User: The target is ribonuclease H from Actinomycetota: MSAQRVVVATDGSCLRNPGPGGWAWAAEDGRHGSGGHDNTTNNLMELRAVYELLGAFPEDTPLLIQADSMYVINIFTRWLDGWRAKGWKTTSKKPVLNREAIEMIASRLEGRDIRWEHVKGHAGHVLNERVDTLARAAATAVRDASGAE
The starting minibinder is: QSEEERLEERMRRLFEEEWRRISEEITEAGRRNGFSESELEARLRAARAALRRRFRYRIEFERFLRRTEGPQQKEPEQ

Predicted starting complex, target first:
């Protein structure tokens, strides 16, 4: 019996960019995770959601990762190999931003059976709507906690 | 108390809070489904190990954030 592929959605968002942000992942089987950070960016929280979900599933669990972030999708399906070959410079010869976070994720992807799926935000995808709600709630919680300073 | 000690303490507190929720859910599901004591213990052991792994990733990312100055805003280019 082959291992069944687990569908997991990810999302990251910030209330201001940069500013309070949140990340979330959620699987079809009901498992989920979320958290916040008081000063971060949309893109870094999108990456964090992916990093966190990789910690939640054993390395031998095949995953389908759904994201509404073309930044995440393009990195891991199109851009990563080119960046490694060209010394982590963009086509404009600028350093790739978030390189260390991307490398941390790439290290954790090694040897795993991962497929990626872009899902359109706010288009009725159940898991995508759930992670959007979770990430926003985490960002709001961290904003409210730090705003009391 | 150092910044690292505060982070570790916060992660420990969050781990125990989440573990309480997870273990209660598993125990209740075991009651509903009639799991034997050994089946319940195996599920609890597996769930706690999984949670430890999740928190190793979480604290690693927090340490990375502390090493780097501020978030980066610019989009990558192909």
């Amino acid at each position: 019996m082959s291992a069944q592929r687990v569908v997991v959605a990810t999302d990251g968002s910030c209330l201001r960019n940069p500013g309070p942000g949140g990340w979330a992942w959620a699987a079809e089987d009901g498992r989920h995770g979320s958290g916040g950070h008081d000063n971060t960016t949309n893109n870094l929280m999108e990456l964090r959601a992916v990093y966190e979900l990789l910690g939640a599933f054993p390395e031998d669990t095949p995953l389908l990762i759904q994201a509404d972030s073309m930044y995440v999708i393009n990195i891991f399906t199109r851009w990563l190999d080119g960046w490694r070959a060209k010394g982590w410079k963009t086509t404009s010869k600028k350093p790739v931003l978030n390189r260390e976070a991307i490398e941390m994720i790439a290290s954790r992807l090694e040897g795993r059976d991962i497929r990626w799926e872009h899902v359109k935000g706010h288009a009725g995808h159940v898991l995508n709507e759930r992670v959007d709600t979770l990430a926003r709630a985490a960002a709001t919680a961290v904003r409210d906690a730090s705003g009391a300073e | 108390q150092s910044e690292e000690e505060r982070l570790e303490e916060r992660m420990r507190r969050l781990f125990e809070e989440e573990w309480r929720r997870i273990s209660e859910e598993i125990t209740e599901a075991g009651r509903r489904n009639g799991f034997s004591e050994s089946e319940l213990e195996a599920r609890l052991r597996a769930a706690r190990a999984a949670l430890r792994r999740r928190f190793r990733y979480r604290i690693e990312f927090e340490r990375f954030l502390r090493r780097t100055e501020g978030p980066q805003q610019k989009e990558p280019e192909q």
Where do they meet?

Model: The complexes are modelled, and every binding outcome is predicted from them rather than measured. The binder's second helix lies across a largely helical site, where target Leu44, Tyr51, Ala101 and Met104 offer nonpolar surface among the charges of Arg48, Glu52, Glu100 and Arg108. The binder's tail reaches toward target Trp79 and Ser92.

User: Binder Arg54 rests on target Ala56, Phe64 on target Glu100, Ala101 and Met104, and Gln78 on target Trp79. Does the R54H/F64E/Q78M mutant bind worse than the starting sequence?

Model: Yes, it is predicted to be far worse, so the start remains the parent sequence. No reliable binding pose emerges. Glutamate at 64 may be repelled by target Glu100, though the substitutions cannot be separated.

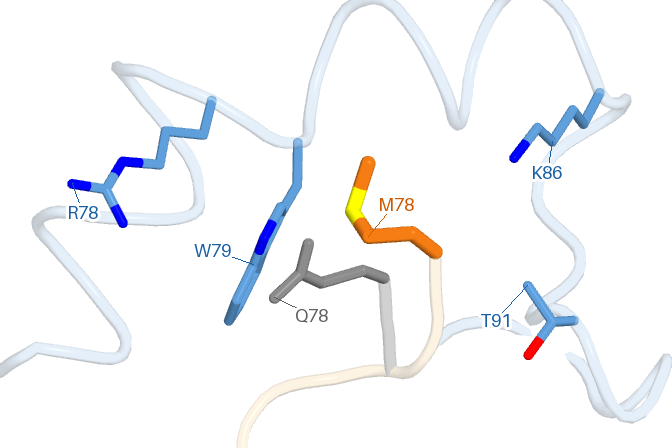
Q78M near target Arg78, Trp79, Lys86 and Thr91, with the old side chain gray, the new one orange and target residues blue. Each close-up shows one of several predicted models, with close polar atoms joined by dashes; the text counts only contacts that most of the models share.

User: Binder Arg53 hydrogen-bonds to the target backbone at Leu54, Gly55 and Phe57. Phe61 sits against target Leu44, Arg48, Tyr51 and Ala101, and Lys74 grazes target Leu97. Is R53H/F61L/K74R stronger, weaker or unchanged?

Model: Much weaker in the prediction, with no dependable placement. Histidine probably cannot reproduce arginine's hydrogen bonds, and leucine may underfill the ring's space.

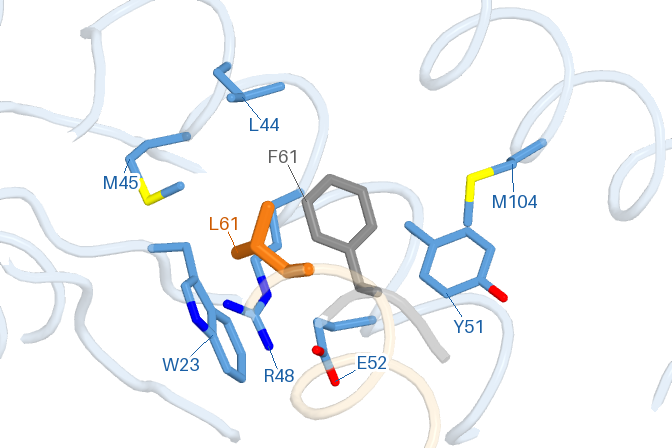
F61L, overlaid on the parent pose, among target Trp23, Leu44, Met45, Arg48, Tyr51, Glu52 and Met104.

User: R54I/F61I/K74M alters the same ring, plus the contacts with target Ala56 and Leu97. True or false: binding changes very little.

Model: False; predicted binding deteriorates sharply, and the pose is uncertain. Both aliphatic replacements of binder Phe61 accompany large losses, hinting that hydrophobicity alone is insufficient there.

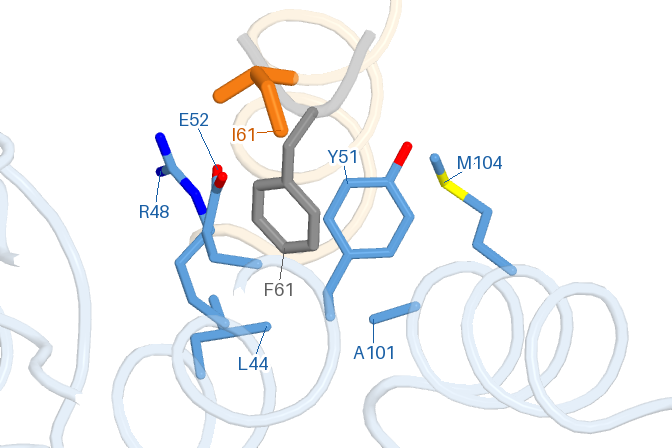
F61I with target Leu44, Arg48, Tyr51, Glu52, Ala101 and Met104.

User: In the binder's tail, Pro71 lies on target Asn39, Thr40 and Thr41, Glu77 hydrogen-bonds to target Ser92, and Gln78 meets target Trp79. Does binding get worse or better with P71H/E77T/Q78L?

Model: Most likely neither, by the prediction, so the parent sequence stays. None of the new residues keeps a consistent contact, suggesting that those tail interactions contribute little.

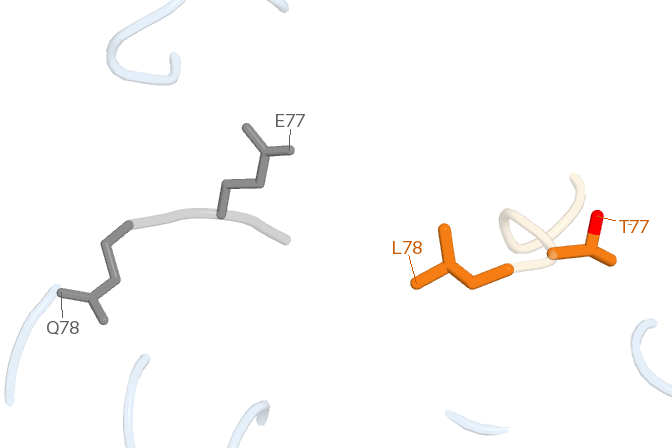
Q78L and E77T, with the old binder overlaid on the new pose and no target residue close enough to draw.

User: Binder Gln72 brushes target Thr41, Leu97 and Asn98, Pro76 has no lasting contact, and Glu77 bonds to target Ser92. Would you expect Q72E/P76R/E77Q to loosen the hold?

Model: No, the modelled hold is about the same, and the mutant is not kept. The new residues find no stable partners and binder Pro71 leaves target Thr40, so these contacts again look dispensable.

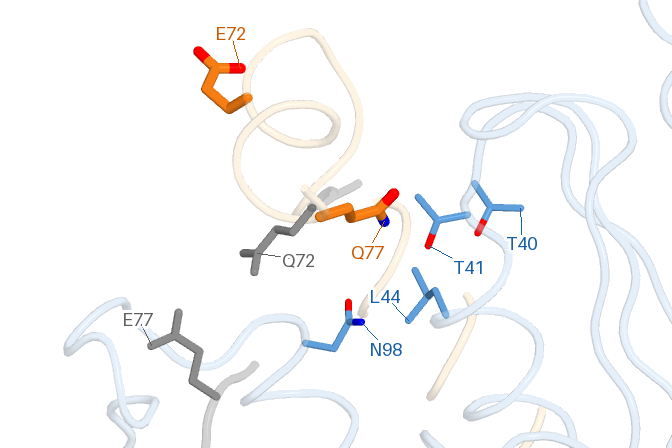
E77Q and Q72E, with the old binder overlaid on the new pose, and target Thr40, Thr41, Leu44 and Asn98.

User: Binder Glu62 forms a salt bridge with target Arg48, while Arg53 holds the target backbone and Phe64 covers the patch around target Met104. Determine whether binding rises after R53G/E62M/F64W.

Model: No, predicted binding falls steeply, leaving no trustworthy pose. Glycine removes the arginine's hydrogen-bonding group and may destabilize the helix, while tryptophan may be too bulky.

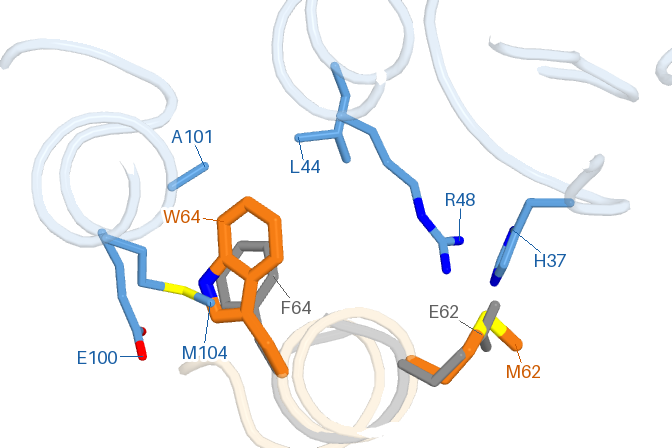
F64W and E62M, overlaid on the parent pose, with target His37, Leu44, Arg48, Glu100, Ala101 and Met104.

User: Binder Tyr57 lies against target Tyr51, Leu54, Gly55 and Arg108, and Gln73 skims target Pro18 and Leu97. Is Y57I/F64V/Q73W, which also replaces the ring on target Met104, worse than the parent sequence?

Model: Yes, it is computed to be far worse, with no convincing placement. Isoleucine and valine are β-branched and smaller than the rings they replace, so both helix stability and packing could suffer.

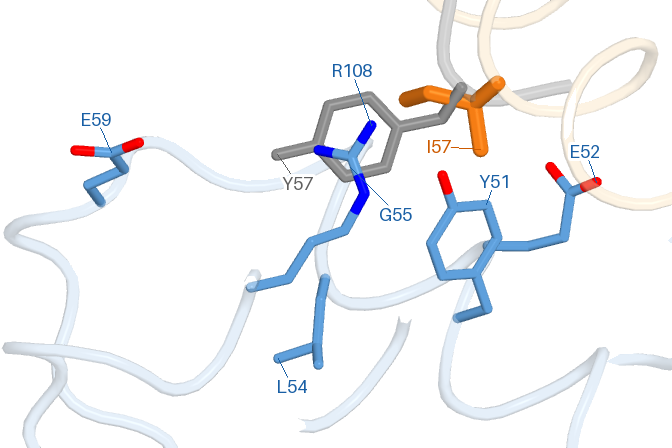
Y57I beside target Tyr51, Glu52, Leu54, Gly55, Glu59 and Arg108.

User: F64R/P71L/Q72T replaces the ring on target Glu100, Ala101 and Met104, and two tail residues near target Thr41. Sort it as stronger, weaker or unchanged.

Model: A much weaker predicted binder. Arg64 forms a salt bridge with target Glu100 and still meets Met104, but loses Ala101. Both tail positions disengage, and binder Arg53 loses its bond to target Leu54. The new charge pair probably cannot make up for lost nonpolar packing.

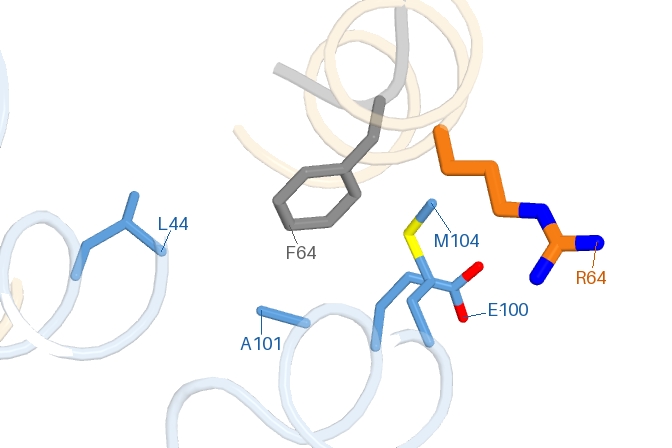
F64R with target Leu44, Glu100, Ala101 and Met104.

User: Binder Phe61 and Phe64 share target Ala101, and Pro71 lies by target Thr40. True or false: F61Q/F64R/P71H makes little difference.

Model: False; computed binding deteriorates greatly, and no clear pose is found. Two polar replacements plausibly strip the helix of much of its hydrophobic face.

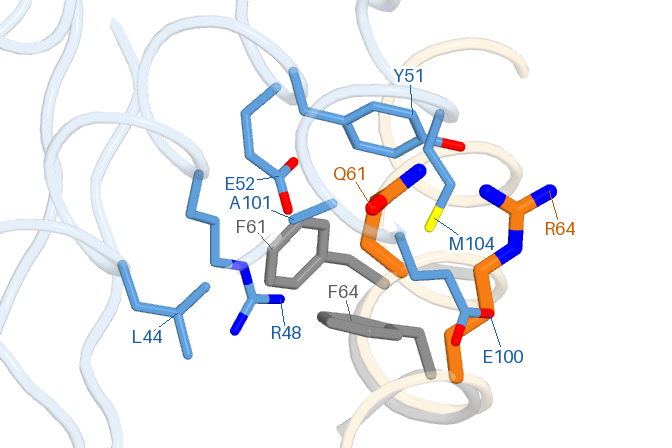
F61Q and F64R, overlaid on the parent pose, with target Leu44, Arg48, Tyr51, Glu52, Glu100, Ala101 and Met104.

User: Binder Ala50 has no regular partner, Arg53 bonds to the target backbone, and Thr68 just reaches target Glu100. Does A50P/R53F/T68A make binding worse or better?

Model: Far worse, the prediction suggests, with the pose unresolved. Proline may distort the helix, and a phenylalanine side chain cannot donate arginine's hydrogen bonds. Either might explain the loss.

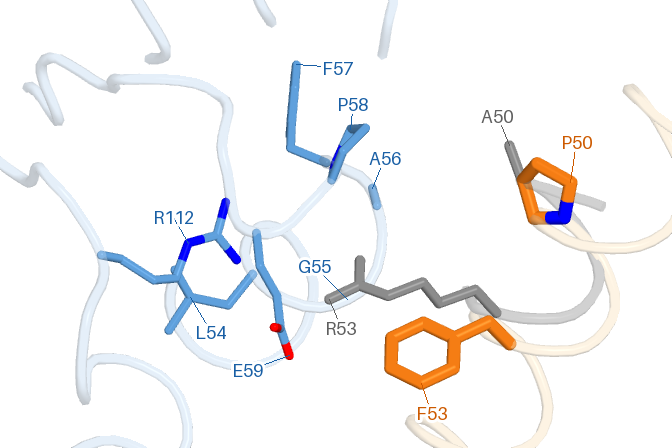
R53F and A50P near target Leu54, Gly55, Ala56, Phe57, Pro58, Glu59 and Arg112.

User: Binder Arg12 makes no stable contact, Glu62 pairs with target Arg48, and Thr68 grazes target Glu100. Would you expect R12A/E62S/T68I to loosen the hold?

Model: No, it tightens the predicted hold and becomes the parent sequence. Ser62 hydrogen-bonds to target Arg48, Ile68 brushes target Leu44, and Ala12 stays unengaged. The pose shifts, and binder Glu69 gains a hydrogen bond to target His37, though it also nears the like-charged Asp38. The helix may seat better, but no single substitution can take the credit.

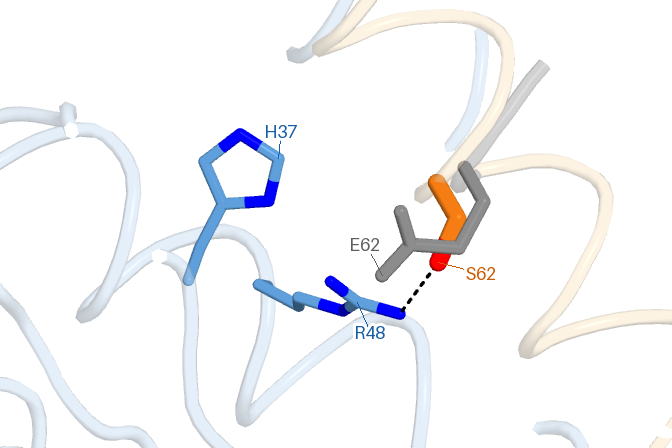
E62S with target His37 and Arg48.

User: Binder Arg58 leans on target Trp23 and forms a salt bridge with target Glu52, while Arg6 and Arg10 lack consistent contacts. Determine whether binding rises after R6A/R10E/R58S.

Model: No, predicted binding stays roughly flat, and the parent sequence is retained. Ser58 hydrogen-bonds to target Glu52 and keeps a backbone bond to target Arg48, perhaps compensating for the lost bridge.

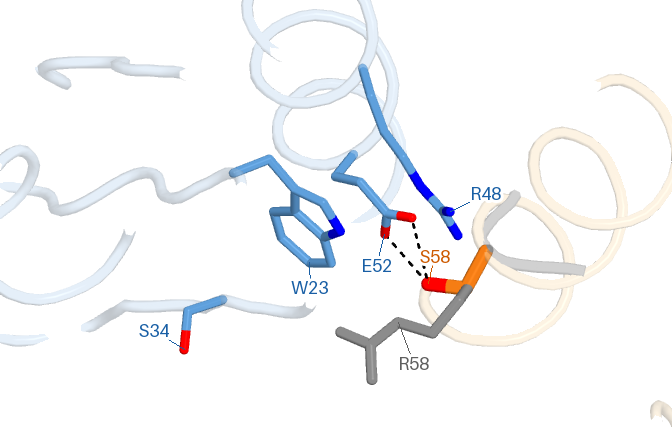
R58S beside target Trp23, Ser34, Arg48 and Glu52.

User: Binder Phe61 now touches target Arg48, Tyr51 and Ala101, and Phe64 touches target Leu44, Glu100, Ala101 and Met104. Binder Arg52 has no firm contact. Is R52Q/F61W/F64L worse at binding?

Model: Yes, it is predicted to be far worse. Trp61 adds target Leu44 and Leu47, Leu64 loses target Leu44, and binder Arg58 loses its packing and its backbone bond to target Arg48. The larger ring may displace the helix despite touching more residues.

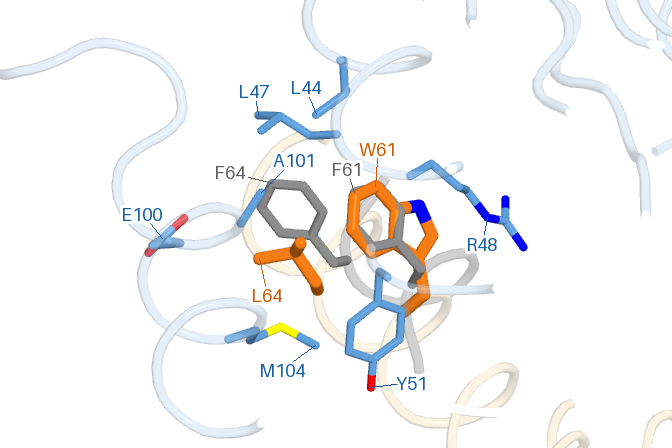
F61W and F64L among target Leu44, Leu47, Arg48, Tyr51, Glu100, Ala101 and Met104.

User: Besides its backbone bonds, binder Arg53 now pairs with target Glu59. Leu65 rests on target His37 and Leu44, and binder Glu75 is unengaged. Where does R53A/L65I/E75D belong: stronger, weaker or unchanged?

Model: Much weaker as modelled, with no credible pose. Losing the arginine's bonds is a likely cause, although isoleucine may also fit poorly.

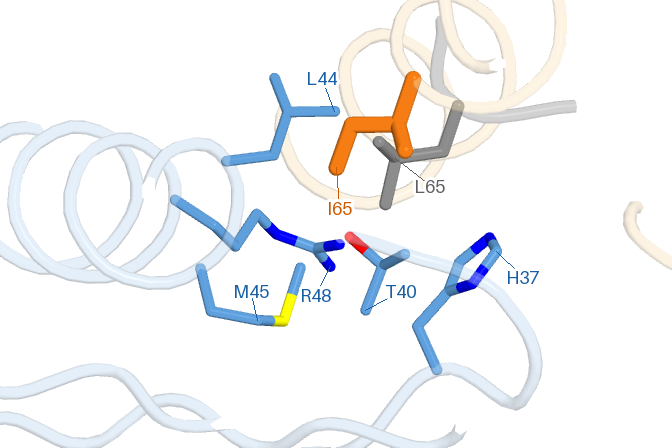
L65I with target His37, Thr40, Leu44, Met45 and Arg48.

User: Binder Glu60 hydrogen-bonds to target Tyr51 and pairs with target Arg108. Arg54 meets target Ala56, and Leu65 meets target His37 and Leu44. True or false: R54K/E60R/L65F hardly affects binding.

Model: False; expected binding drops heavily, and placement is unreliable. Reversing the charge at 60 probably repels target Arg108, and phenylalanine could crowd leucine's site.

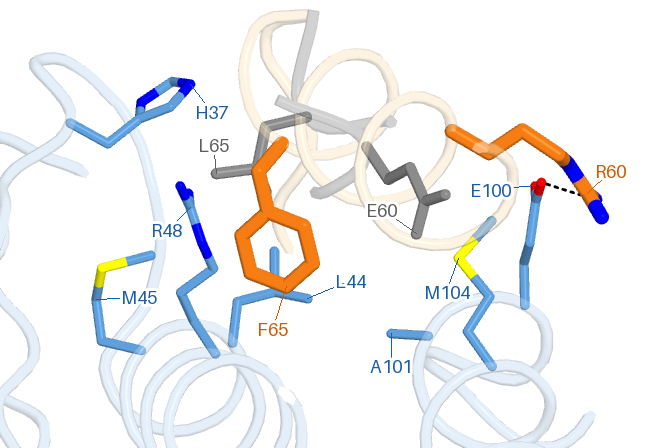
L65F and E60R with target His37, Leu44, Met45, Arg48, Glu100, Ala101 and Met104.

User: Binder Arg53 grips the target backbone, Glu69 contacts target His37 and Asn39, and binder Pro76 has no settled partner. Is binding worse or better with R53A/E69R/P76A?

Model: Most likely far worse, and the prediction gives no definite pose. Every mutant replacing Arg53 has fared badly, which implicates it, though the bond to target His37 may matter too.

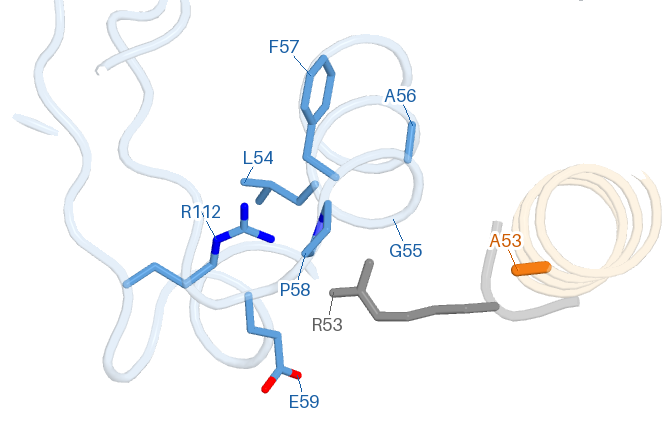
R53A near target Leu54, Gly55, Ala56, Phe57, Pro58, Glu59 and Arg112.

User: R54E/R58A/E69A changes the binder residues touching target Ala56, Glu52 and His37, respectively. Should that loosen the hold?

Model: Yes, the computed hold loosens greatly, without a secure pose. Unlike serine, alanine at 58 has no hydroxyl for target Glu52, and glutamate at 54 may repel that same residue.

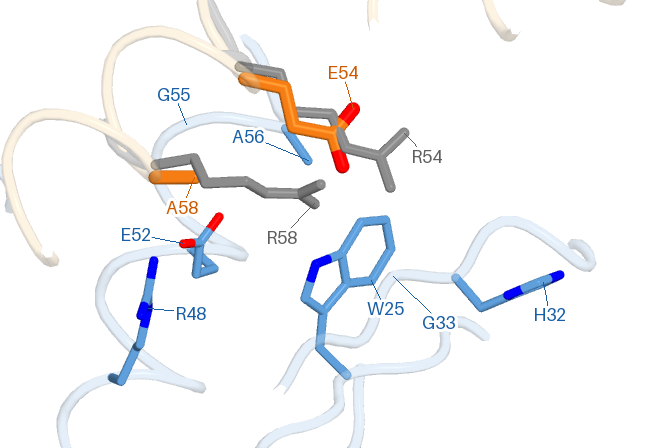
R58A and R54E, overlaid on the parent pose, with target Trp25, His32, Gly33, Arg48, Glu52, Gly55 and Ala56.

User: Binder Ser23 and Pro76 lack lasting contacts, while Phe64 covers target Leu44, Glu100, Ala101 and Met104. Determine whether binding rises after S23A/F64L/P76Q.

Model: Yes, predicted binding rises, and this becomes the parent sequence. Leu64 keeps those partners except Leu44, and Ala23 remains unengaged. Gln76 nestles against target Tyr71, Trp79, Trp83 and Leu97, hydrogen-bonding to the last one's backbone, and binder Phe61 gains target Leu47. The tail's new foothold may explain the gain, though it is not isolated. Since leucine is tolerated here, F61W looks the likelier cause of the R52Q/F61W/F64L loss.

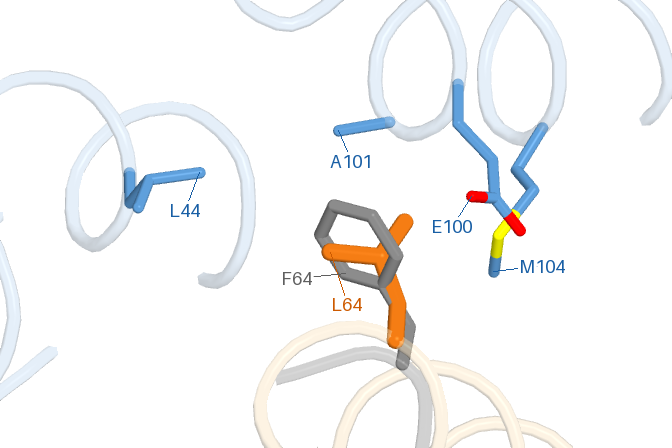
F64L beside target Leu44, Glu100, Ala101 and Met104.

User: Which design is best overall?

Model: The one carrying R12A/S23A/E62S/F64L/T68I/P76Q, which has a confidently modelled interface and is predicted to bind far better than the start: QSEEERLEERMARLFEEEWRRIAEEITEAGRRNGFSESELEARLRAARAALRRRFRYRIEFSRLLRRIEGPQQKEQEQ

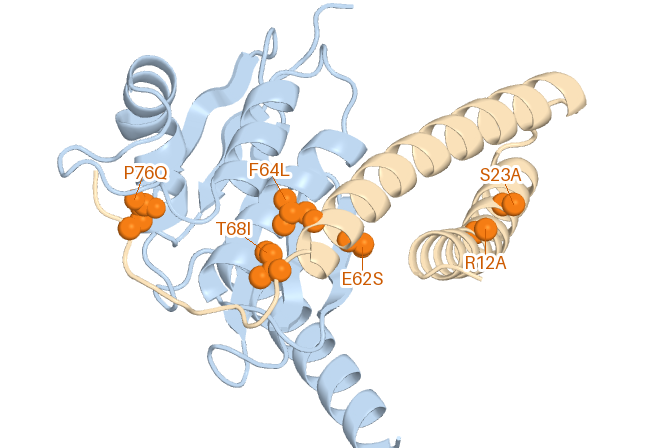
The whole final complex, with the target pale blue, the binder pale orange and side chains that differ from the start as orange spheres.

User: What does this target want from a binder?

Model: Substitutions always come in groups here, so each preference is an inference. The predictions favor an intact helix with a fitted hydrophobic face: Tyr57 and Phe61 around target Tyr51, leucine or phenylalanine at 64 against target Met104, and Leu65 on target Leu44.

Around that face, they favor Arg53 bonding to the target backbone, Glu60 opposite target Arg108, and hydrogen-bonding side chains at 58 and 62 for target Glu52 and Arg48, where serine suffices. The tail tolerates more change, and Gln76 may anchor it beside target Trp79 and Trp83.

They disfavor replacing binder Arg53 or Phe61, putting a charge at 64, reversing the charge at 60, and introducing proline or glycine into the binding helix.